A Nanobody Facing a Lipocalin-Like Domain: Questions on Interface Chemistry

How does one small protein surface satisfy several kinds of chemistry at once? The site considered here offers a positively charged lysine, nonpolar side chains, glycines that present almost no side chain at all, and polar threonines, all close together. A binder has to choose which side chain to place against each, and a choice that suits one neighbor may offend the next. The target is a lipocalin-like domain-containing protein from Pseudomonadota, and the binder is a nanobody, a single-domain antibody fragment.

The structures and the outcomes below are all computed, not measured: the effect of each replacement is inferred from how a structure prediction model rates the interface.

Target sequence: MVSSPWVGRWQGPEGTYLEITGGPGTYSVTVQNLDGPRSFNAKAGTDTLVFERDGVLETIHAGSGPETGMKWLADKRDCLIVKTGEGYCRD
Starting nanobody sequence: EVQLVESGGGLVQAGGSLRLSCAASGSISDFLAVGWYRQAPGKQRVVVASIFNDDEITYSNSVKGRFTISRDNAKNTVYLQMNSLKPEDTAVYYCWLIDLSGRIYWGQGTQVTVSS

The predicted pose of the binder on its target:
């Protein structure tokens, strides 16, 4: 599965963002949060991107704002979710 | 559902070698990635080595040059060759794999103890 529709910038609360570039198959994922922007190499599955952050395997899936578990995004519909509490949206 | 069973752990003196094996109940050629992580006493678990389905291999900095990950798709088995072992390598070693939908599977682990 190609994750090309995910390419670009996705906005989180308080100036955080997730930016995806590259593809197909291998993407660069940049995460801006409290620790500053950090970039990772990600591999695409059917409906996911996988990367390693700080010794932990992380996955990204599409979902709705409520699925992020973040009340600041609860009215959003088009989001990428790393885990509960870490989500980024476009709408 | 995929089951993973690790083997090959044990007690070894510093400088020694061990080879870990991980048998999978399904085909490992159908997964996005396979690899190993370890958890030392009192520490969080960390990824040690990974093989992706495009054959890219990555290692943590602490094991580069000493450990080698490989796989045998015909046997549905992943290996970790550990050379030049140090007491700091003492941990429970788990294999893992990630399917194409992003689901992660974990084994039950095998203990590696490196004595000085």
């Amino acid at each position: 599965m190609v994750s090309s529709p995910w390419v670009g910038r996705w906005q989180g609360p308080e100036g955080t963002y997730l930016e995806i570039t590259g593809g197909p198959g291998t993407y660069s994922v940049t995460v801006q949060n409290l620790d500053g922007p950090r970039s990772f190499n990600a591999k695409a599955g059917t409906d996911t991107l996988v990367f390693e952050r700080d010794g932990v395997l992380e996955t990204i899936h599409a979902g709705s704002g409520p699925e992020t578990g973040m009340k600041w995004l609860a009215d959003k519909r088009d989001c990428l979710i790393v885990k509960t509490g870490e989500g980024y949206c476009r709408d | 559902e995929v089951q993973l069973v690790e083997s090959g752990g044990g007690l070894v003196q510093a400088g020694g070698s061990l080879r870990l094996s991980c048998a999978a109940s399904g085909s490992i050629s159908d997964f996005l990635a396979v690899g190993w992580y370890r958890q030392a006493p009192g520490k969080q678990r960390v990824v040690v080595a990974s093989i992706f389905n495009d054959d890219e291999i990555t290692y943590s900095n602490s094991v580069k040059g000493r450990f080698t990950i490989s796989r045998d798709n015909a046997k549905n088995t992943v290996y970790l060759q550990m050379n030049s072992l140090k007491p700091e390598d003492t941990a429970v070693y788990y294999c893992w794999l990630i399917d194409l939908s992003g689901r992660i599977y974990w084994g039950q682990g095998t203990q590696v103890t490196v004595s000085s």

Residues are counted straight along each chain as shown, not by an antibody numbering scheme. In the starting model, the nanobody's Leu32 (CDR1) lies against target Ala44, Gly45 and Val50. In CDR2, Phe52 rests on target Lys43, while Asp54 and Glu56 form salt bridges with that same lysine. In CDR3, Trp96 and Ile98 meet target Leu57, and Ile98 also reaches Val50. Framework Val47 covers target Glu52, Gly55 and Leu57. This design is the first incumbent; each mutant is compared with the incumbent of its moment.

Q: The first mutant carries L100M in CDR3, one nonpolar side chain for another. Does predicted affinity rise or fall?

A: It rises, and the mutant becomes the incumbent. Leu100 offers only a backbone-to-backbone hydrogen bond with target Thr46. Met100 keeps that bond and adds side-chain contact with target Gly45; elsewhere, the binder's Ile104 now meets target Leu57. A likely reason is that methionine's longer nonpolar chain finds surface that leucine does not.

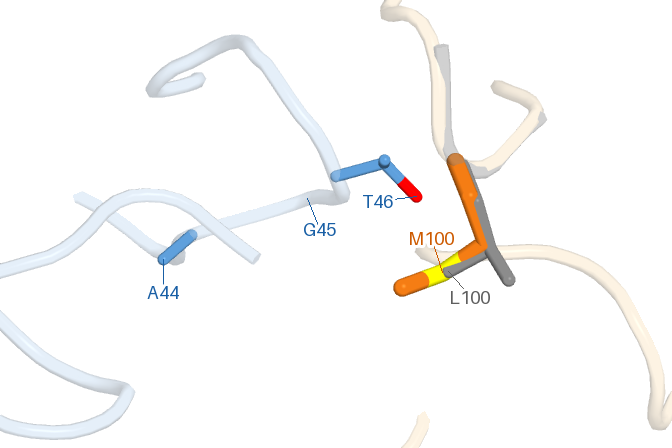
Close-up of L100M, with the old side chain in gray, the new one in orange, and target residues Ala44, Gly45 and Thr46 in blue. Here and below, any dashes link polar atoms that lie close in one sampled model; only those that persist from model to model count as bonds in the text.

Q: The next mutant carries E56D in CDR2, which keeps the negative charge but shortens the side chain. What is the predicted effect?

A: The replacement is tolerated, with predicted affinity about level, and the incumbent stays as it was. Glu56 touches target Lys43 and forms a salt bridge with it, and Asp56 does both as well. The backbone of the binder's Ser101 also gains a hydrogen bond to target His61, without a visible benefit. Presumably the charge matters more here than the length.

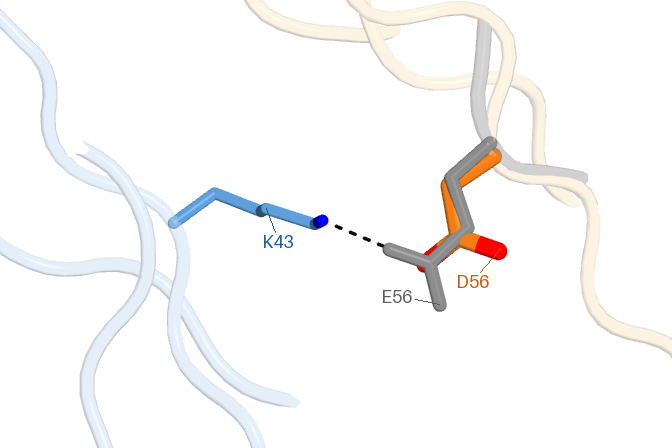
Close-up of E56D beside target residue Lys43.

Q: Three replacements now arrive together, D54N/W96V/I98W, one in CDR2 and two in CDR3. How does this mutant fare?

A: It is predicted to be severely damaging, and the incumbent is kept. Before, Asp54 pairs with target Lys43, Trp96 covers target Leu57, and Ile98 touches target Val50 and Leu57. Afterward the model cannot place the binder reliably, so no new contacts can be read. The loss of Asp54's charge may contribute, but the three effects cannot be separated.

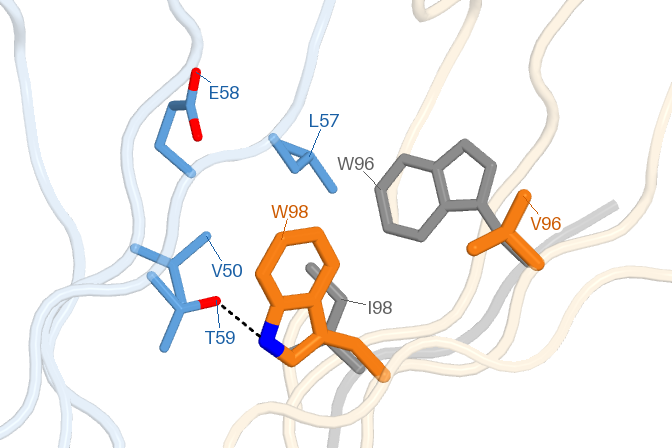
Close-up of W96V and I98W, with target residues Val50, Leu57, Glu58 and Thr59.

Q: Another triple mutant combines E56D/S101Y/I104M, the last two in CDR3. Is it better or worse than the incumbent?

A: It is predicted to be advantageous, and all three replacements are carried forward. Asp56 keeps its contact and salt bridge with target Lys43, and Met104 still covers target Leu57, as Ile104 did. The clearest change is at 101: Ser101 only grazes target Asp47, Thr48 and His61, whereas Tyr101 rests on target Thr46 and its backbone hydrogen-bonds to His61. Tyrosine's larger side chain may help, but since E56D alone changes little, the gain could come from S101Y, I104M or the combination.

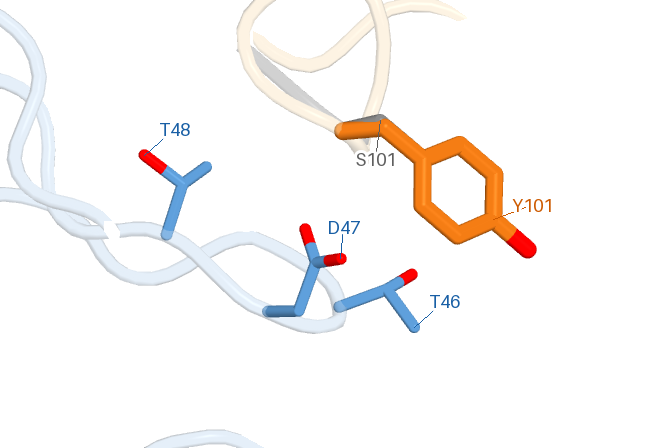
Close-up of S101Y, with target residues Thr46, Asp47 and Thr48.

Q: L32D puts a negative charge in CDR1 where a nonpolar side chain sat. What follows?

A: Predicted affinity falls sharply, and the incumbent stands. Leu32 lies against target Ala44, Gly45 and Val50. With Asp32, the model no longer settles on a dependable arrangement, so any new contacts are unknown. The probable reason is polarity: a charged group is a poor partner for this largely nonpolar patch.

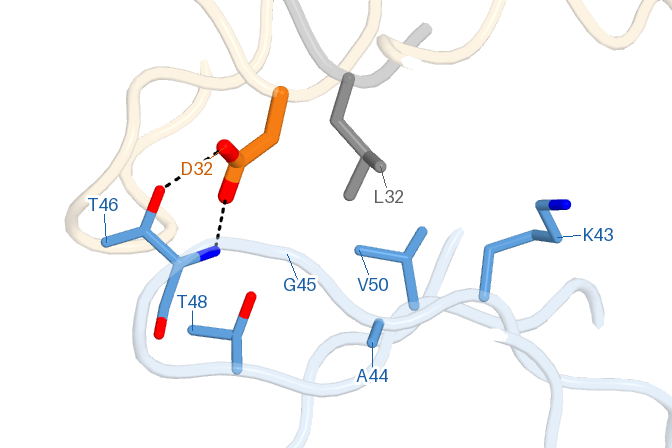
Close-up of L32D, with target residues Lys43, Ala44, Gly45, Thr46, Thr48 and Val50.

Q: M100Q trades a nonpolar side chain in CDR3 for an uncharged polar one. Does the interface accept it?

A: Not well: the replacement is predicted to be damaging, and Met100 remains. The backbone bond to target Thr46 survives in Gln100, but the side-chain contact that Met100 makes with target Gly45 is gone. This suggests that the nonpolar character of the side chain is worth something here beyond the backbone bond.

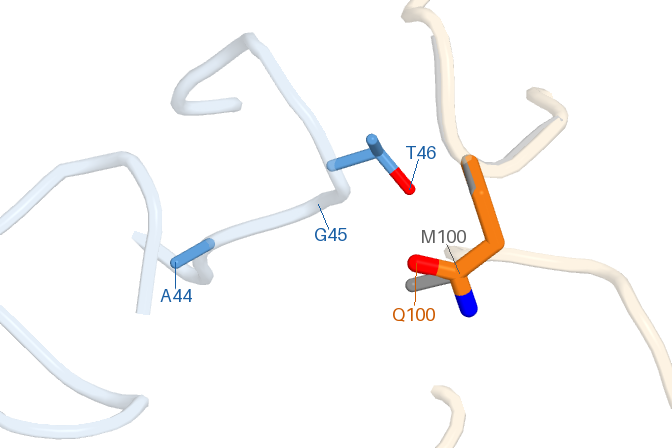
Close-up of M100Q, with target residues Ala44, Gly45 and Thr46.

Q: D56P removes the acid at CDR2 position 56 and puts proline there. What is the predicted result?

A: It is strongly damaging, and Asp56 is retained. Asp56 touches target Lys43 and forms a salt bridge with it; Pro56 makes no lasting contact with the target. The neighboring Asp55 takes up contact and a salt bridge with Lys43, and Phe52 reaches target Val50, yet these gains do not rescue the prediction. Proline's lack of charge is a plausible part of the cause.

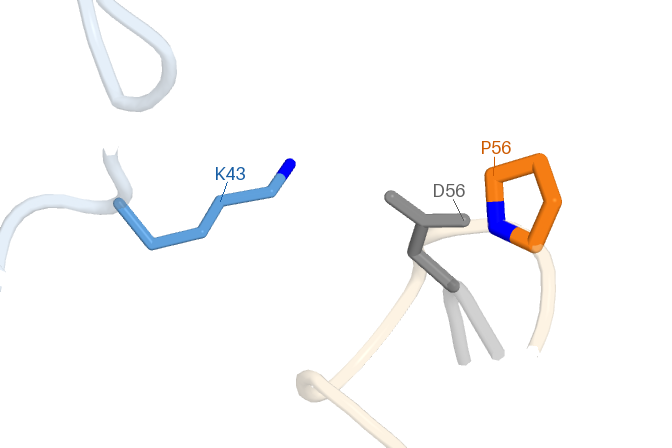
Close-up of D56P beside target residue Lys43.

Q: D56K reverses the charge at the same position. How does it compare with the incumbent?

A: Predicted affinity drops by a large margin, and the mutant is set aside. The contact and salt bridge between Asp56 and target Lys43 both vanish, and Lys56 has only a glancing touch on target Asn41. Like charges repel, which probably explains why a lysine is unwelcome opposite a lysine.

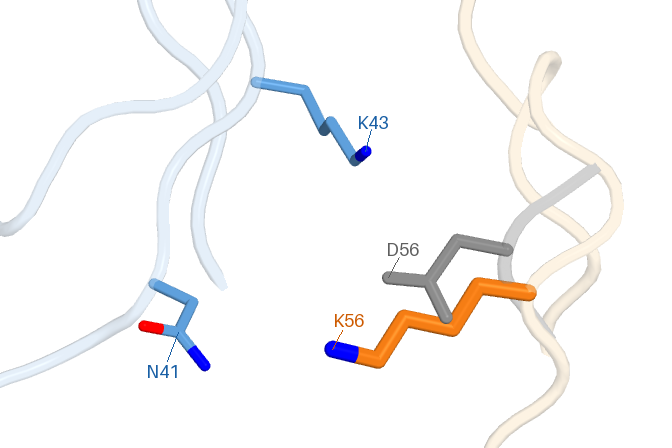
Close-up of D56K, with target residues Asn41 and Lys43.

Q: L32V/F52L/D54K changes one residue in CDR1 and two in CDR2. What does the model predict?

A: A heavy loss, so the incumbent is unchanged. Leu32 had covered target Ala44, Gly45 and Val50, Phe52 had rested on target Lys43, and Asp54 had paired with that lysine. The mutant yields no reliable pose, so its contacts cannot be compared. Placing Lys54 near target Lys43 could well hurt through charge repulsion, but the trio does not show how much each replacement matters.

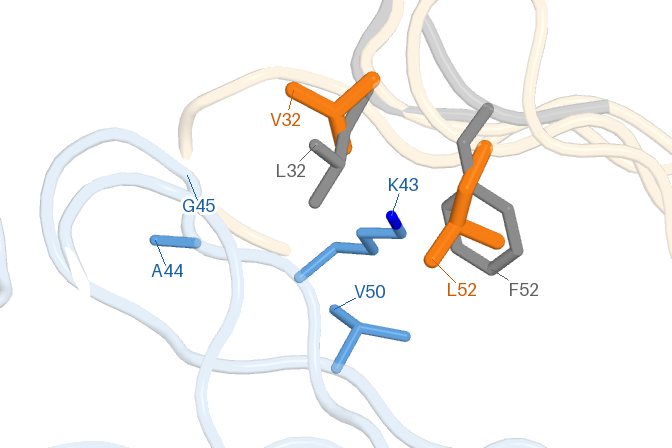
Close-up of L32V and F52L, the mutant laid onto the earlier design's pose, with target residues Lys43, Ala44, Gly45 and Val50.

Q: M100E returns to CDR3 position 100, this time with a negatively charged side chain. Is it accepted?

A: It is predicted to be damaging, and Met100 stays. Glu100 keeps the backbone bond to target Thr46 and even adds another hydrogen bond and side-chain contact with that threonine. What disappears is Met100's contact with target Gly45. As with glutamine, a polar side chain seems a poor substitute for a nonpolar one, even when it finds new partners.

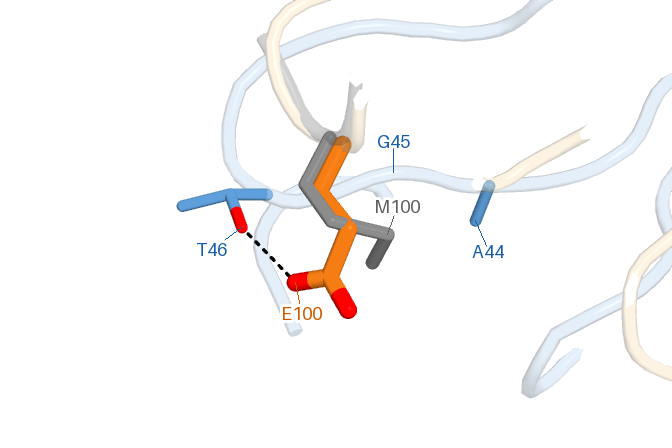
Close-up of M100E, with target residues Ala44, Gly45 and Thr46.

Q: D54E keeps the acid in CDR2 but lengthens its side chain. Does this matter?

A: Yes, predicted affinity falls, and Asp54 is kept. Asp54 forms a salt bridge with target Lys43, whereas Glu54 holds no steady contact with the target. Phe52 gains contact with target Val50, which does not make up the difference. Since the charge is unchanged, the likely culprit is the longer side chain.

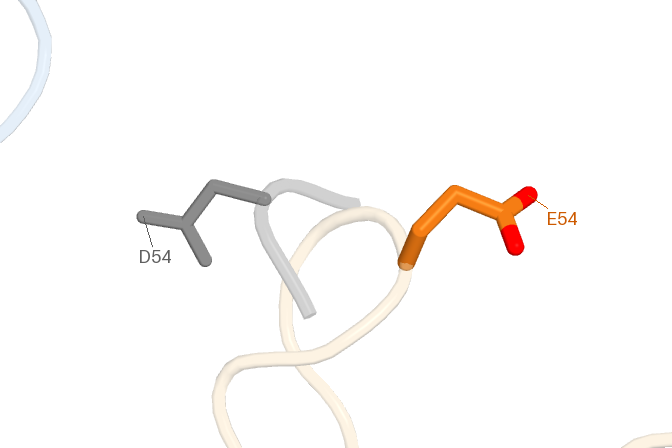
Close-up of D54E, the old binder laid onto the new pose, with no target residue near enough to be drawn.

Q: Y101R exchanges an aromatic side chain in CDR3 for a positively charged one. Better, worse or level?

A: About level: the replacement is tolerated, and the incumbent keeps Tyr101. The tyrosine's contact with target Thr46 gives way to a salt bridge between Arg101 and target Asp47, while the backbone bond to target His61 persists. Opposite charges attract, so this new pairing plausibly offsets the lost contact.

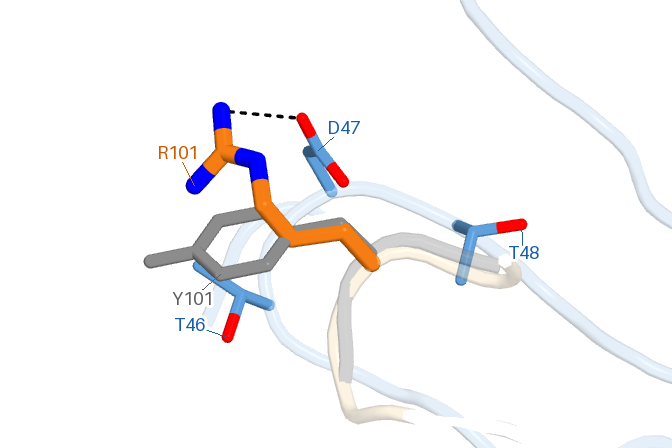
Close-up of Y101R, with target residues Thr46, Asp47 and Thr48.

Q: F52K/I98W/G102H touches CDR2 once and CDR3 twice. What is its predicted effect?

A: It is markedly damaging, and none of the three is adopted. Phe52 had rested on target Lys43, Ile98 had touched target Val50 and Leu57, and Gly102 had merely brushed Thr48 and Thr59. No trustworthy pose remains from which to read replacements for these contacts. Lys52 would bring positive charge toward Lys43, a possible source of trouble, but the blame cannot be divided.

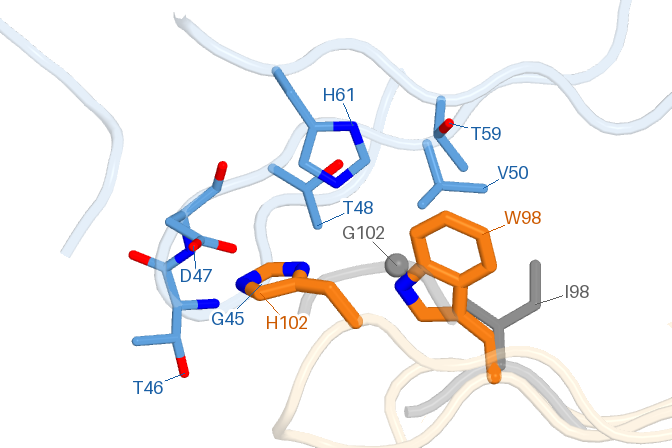
Close-up of I98W and G102H, the mutant laid onto the earlier design's pose, with target residues Gly45, Thr46, Asp47, Thr48, Val50, Thr59 and His61.

Q: A33G strips a CDR1 side chain down to hydrogen. What happens?

A: Predicted affinity rises, and Gly33 joins the incumbent. Neither Ala33 nor Gly33 holds a steady contact with the target, so any benefit must be indirect. Elsewhere, framework Val46 now meets target Gly55, and Asp54 adds close contact to its salt bridge with target Lys43. The contacts do not show how the smaller residue brings this about.

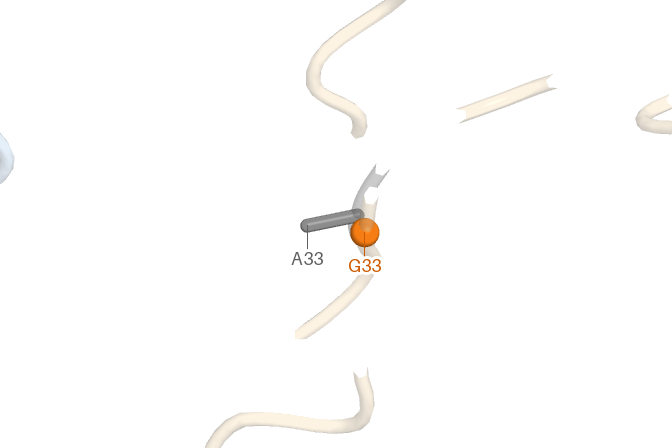
Close-up of A33G, with no target residue near enough to be drawn.

Q: L32V, seen earlier only in company, now stands alone. Is the shorter nonpolar side chain good enough?

A: It is predicted to be damaging, though less so than the earlier trio, and Leu32 remains. Val32 still touches target Val50 and gains Lys43, but loses Ala44 and Gly45. Ile98 picks up target Leu57 while Val46 lets go of Gly55. Valine's smaller size probably leaves part of the patch uncovered.

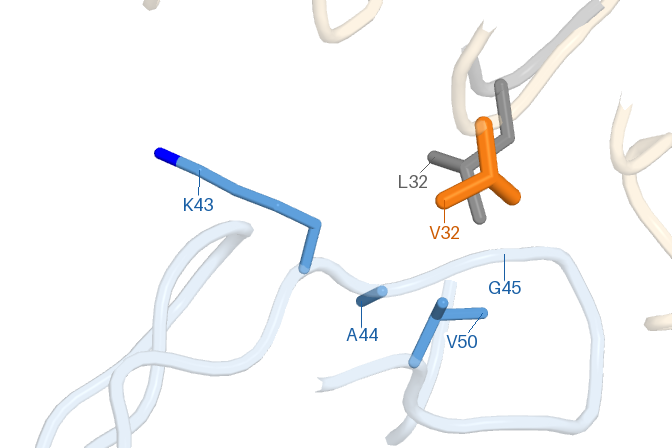
Close-up of L32V, with target residues Lys43, Ala44, Gly45 and Val50.

Q: D54E/I98V/Y101F combines a familiar CDR2 replacement with two in CDR3. How does the mutant rank?

A: Below the incumbent, with a plain fall in predicted affinity. Glu54 loses Asp54's contact and salt bridge with target Lys43. Val98 only skims target Val50, which Ile98 covers properly, and Phe101 keeps contact with target Thr46 but loses the backbone bond to His61. Phe52 does gain Val50. D54E was damaging by itself, so it may account for much of this; the other two cannot be judged separately.

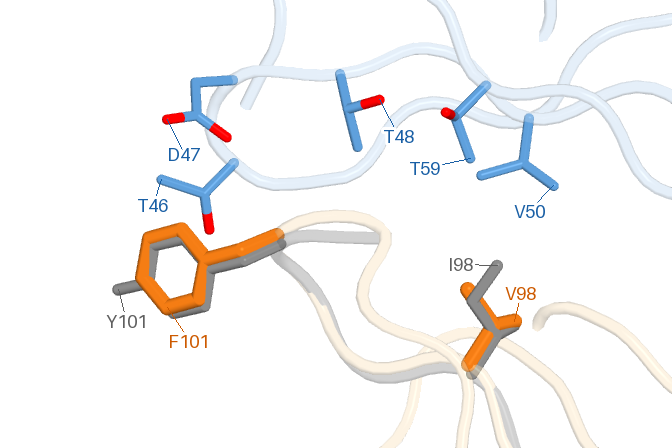
Close-up of I98V and Y101F, with target residues Thr46, Asp47, Thr48, Val50 and Thr59.

Q: F52Y adds a hydroxyl group to an aromatic CDR2 side chain. Does the extra polarity pay?

A: It makes little difference; the replacement is tolerated, and Phe52 stays. Tyr52 still rests on target Lys43 and gains a hydrogen bond to target Glu52, as do the binder's Ser50 and Thr58. Val47, however, loses its contact with Glu52. Keeping the aromatic ring may be what preserves the prediction, while the new bonds bring no clear net gain.

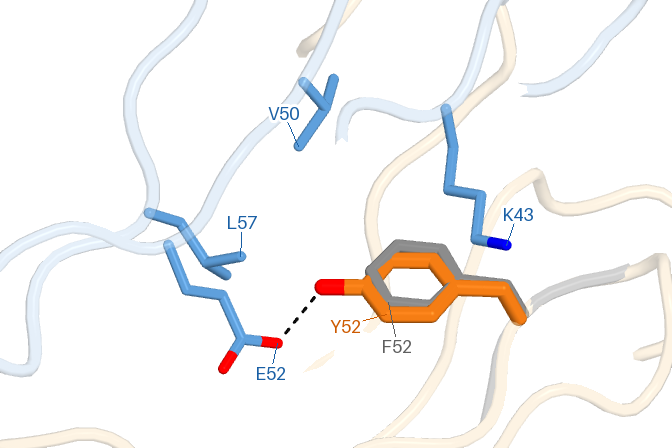
Close-up of F52Y, with target residues Lys43, Val50, Glu52 and Leu57.

The last incumbent is therefore the best design overall: the starting nanobody with A33G/E56D/L100M/S101Y/I104M. Its predicted affinity is far above the start's, and its modelled interface is confident.

Final nanobody sequence: EVQLVESGGGLVQAGGSLRLSCAASGSISDFLGVGWYRQAPGKQRVVVASIFNDDDITYSNSVKGRFTISRDNAKNTVYLQMNSLKPEDTAVYYCWLIDMYGRMYWGQGTQVTVSS

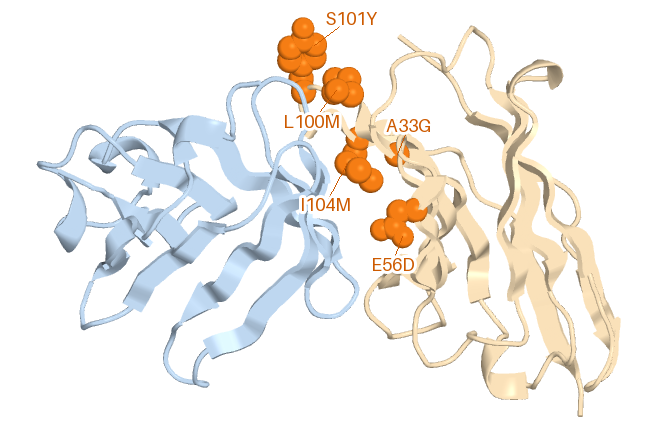
The whole final complex, with the target in pale blue, the binder in pale orange, and the side chains that differ from the start as orange spheres.

What, then, does this target want from a binder? The predictions favor negative charge facing target Lys43. At binder position 54 this means aspartate, since glutamate is predicted to be worse; at 56, aspartate and glutamate serve about equally, while proline and lysine are strongly disfavored. Position 52 suits an aromatic side chain, phenylalanine or tyrosine. Leucine and lysine there appear only in failed combinations, so their own effects remain open.

Against target Ala44, Gly45 and Val50, position 32 favors leucine: valine is predicted to be weaker, and aspartate far worse. Position 100 favors methionine over leucine, glutamine and glutamate. Position 101 accepts tyrosine or arginine about equally, and glycine is preferred to alanine at 33, for reasons the contacts leave unclear.

Near target Val50 and Leu57, the best design keeps Trp96 and Ile98 and has Met104. The evidence here is thinner, because replacements at these positions were only ever seen in combination. Framework Val46 and Val47 also touch this region but were never replaced. Above all, the predictions advise against placing positive charge at 56 opposite Lys43, or negative charge at 32 against the nonpolar patch.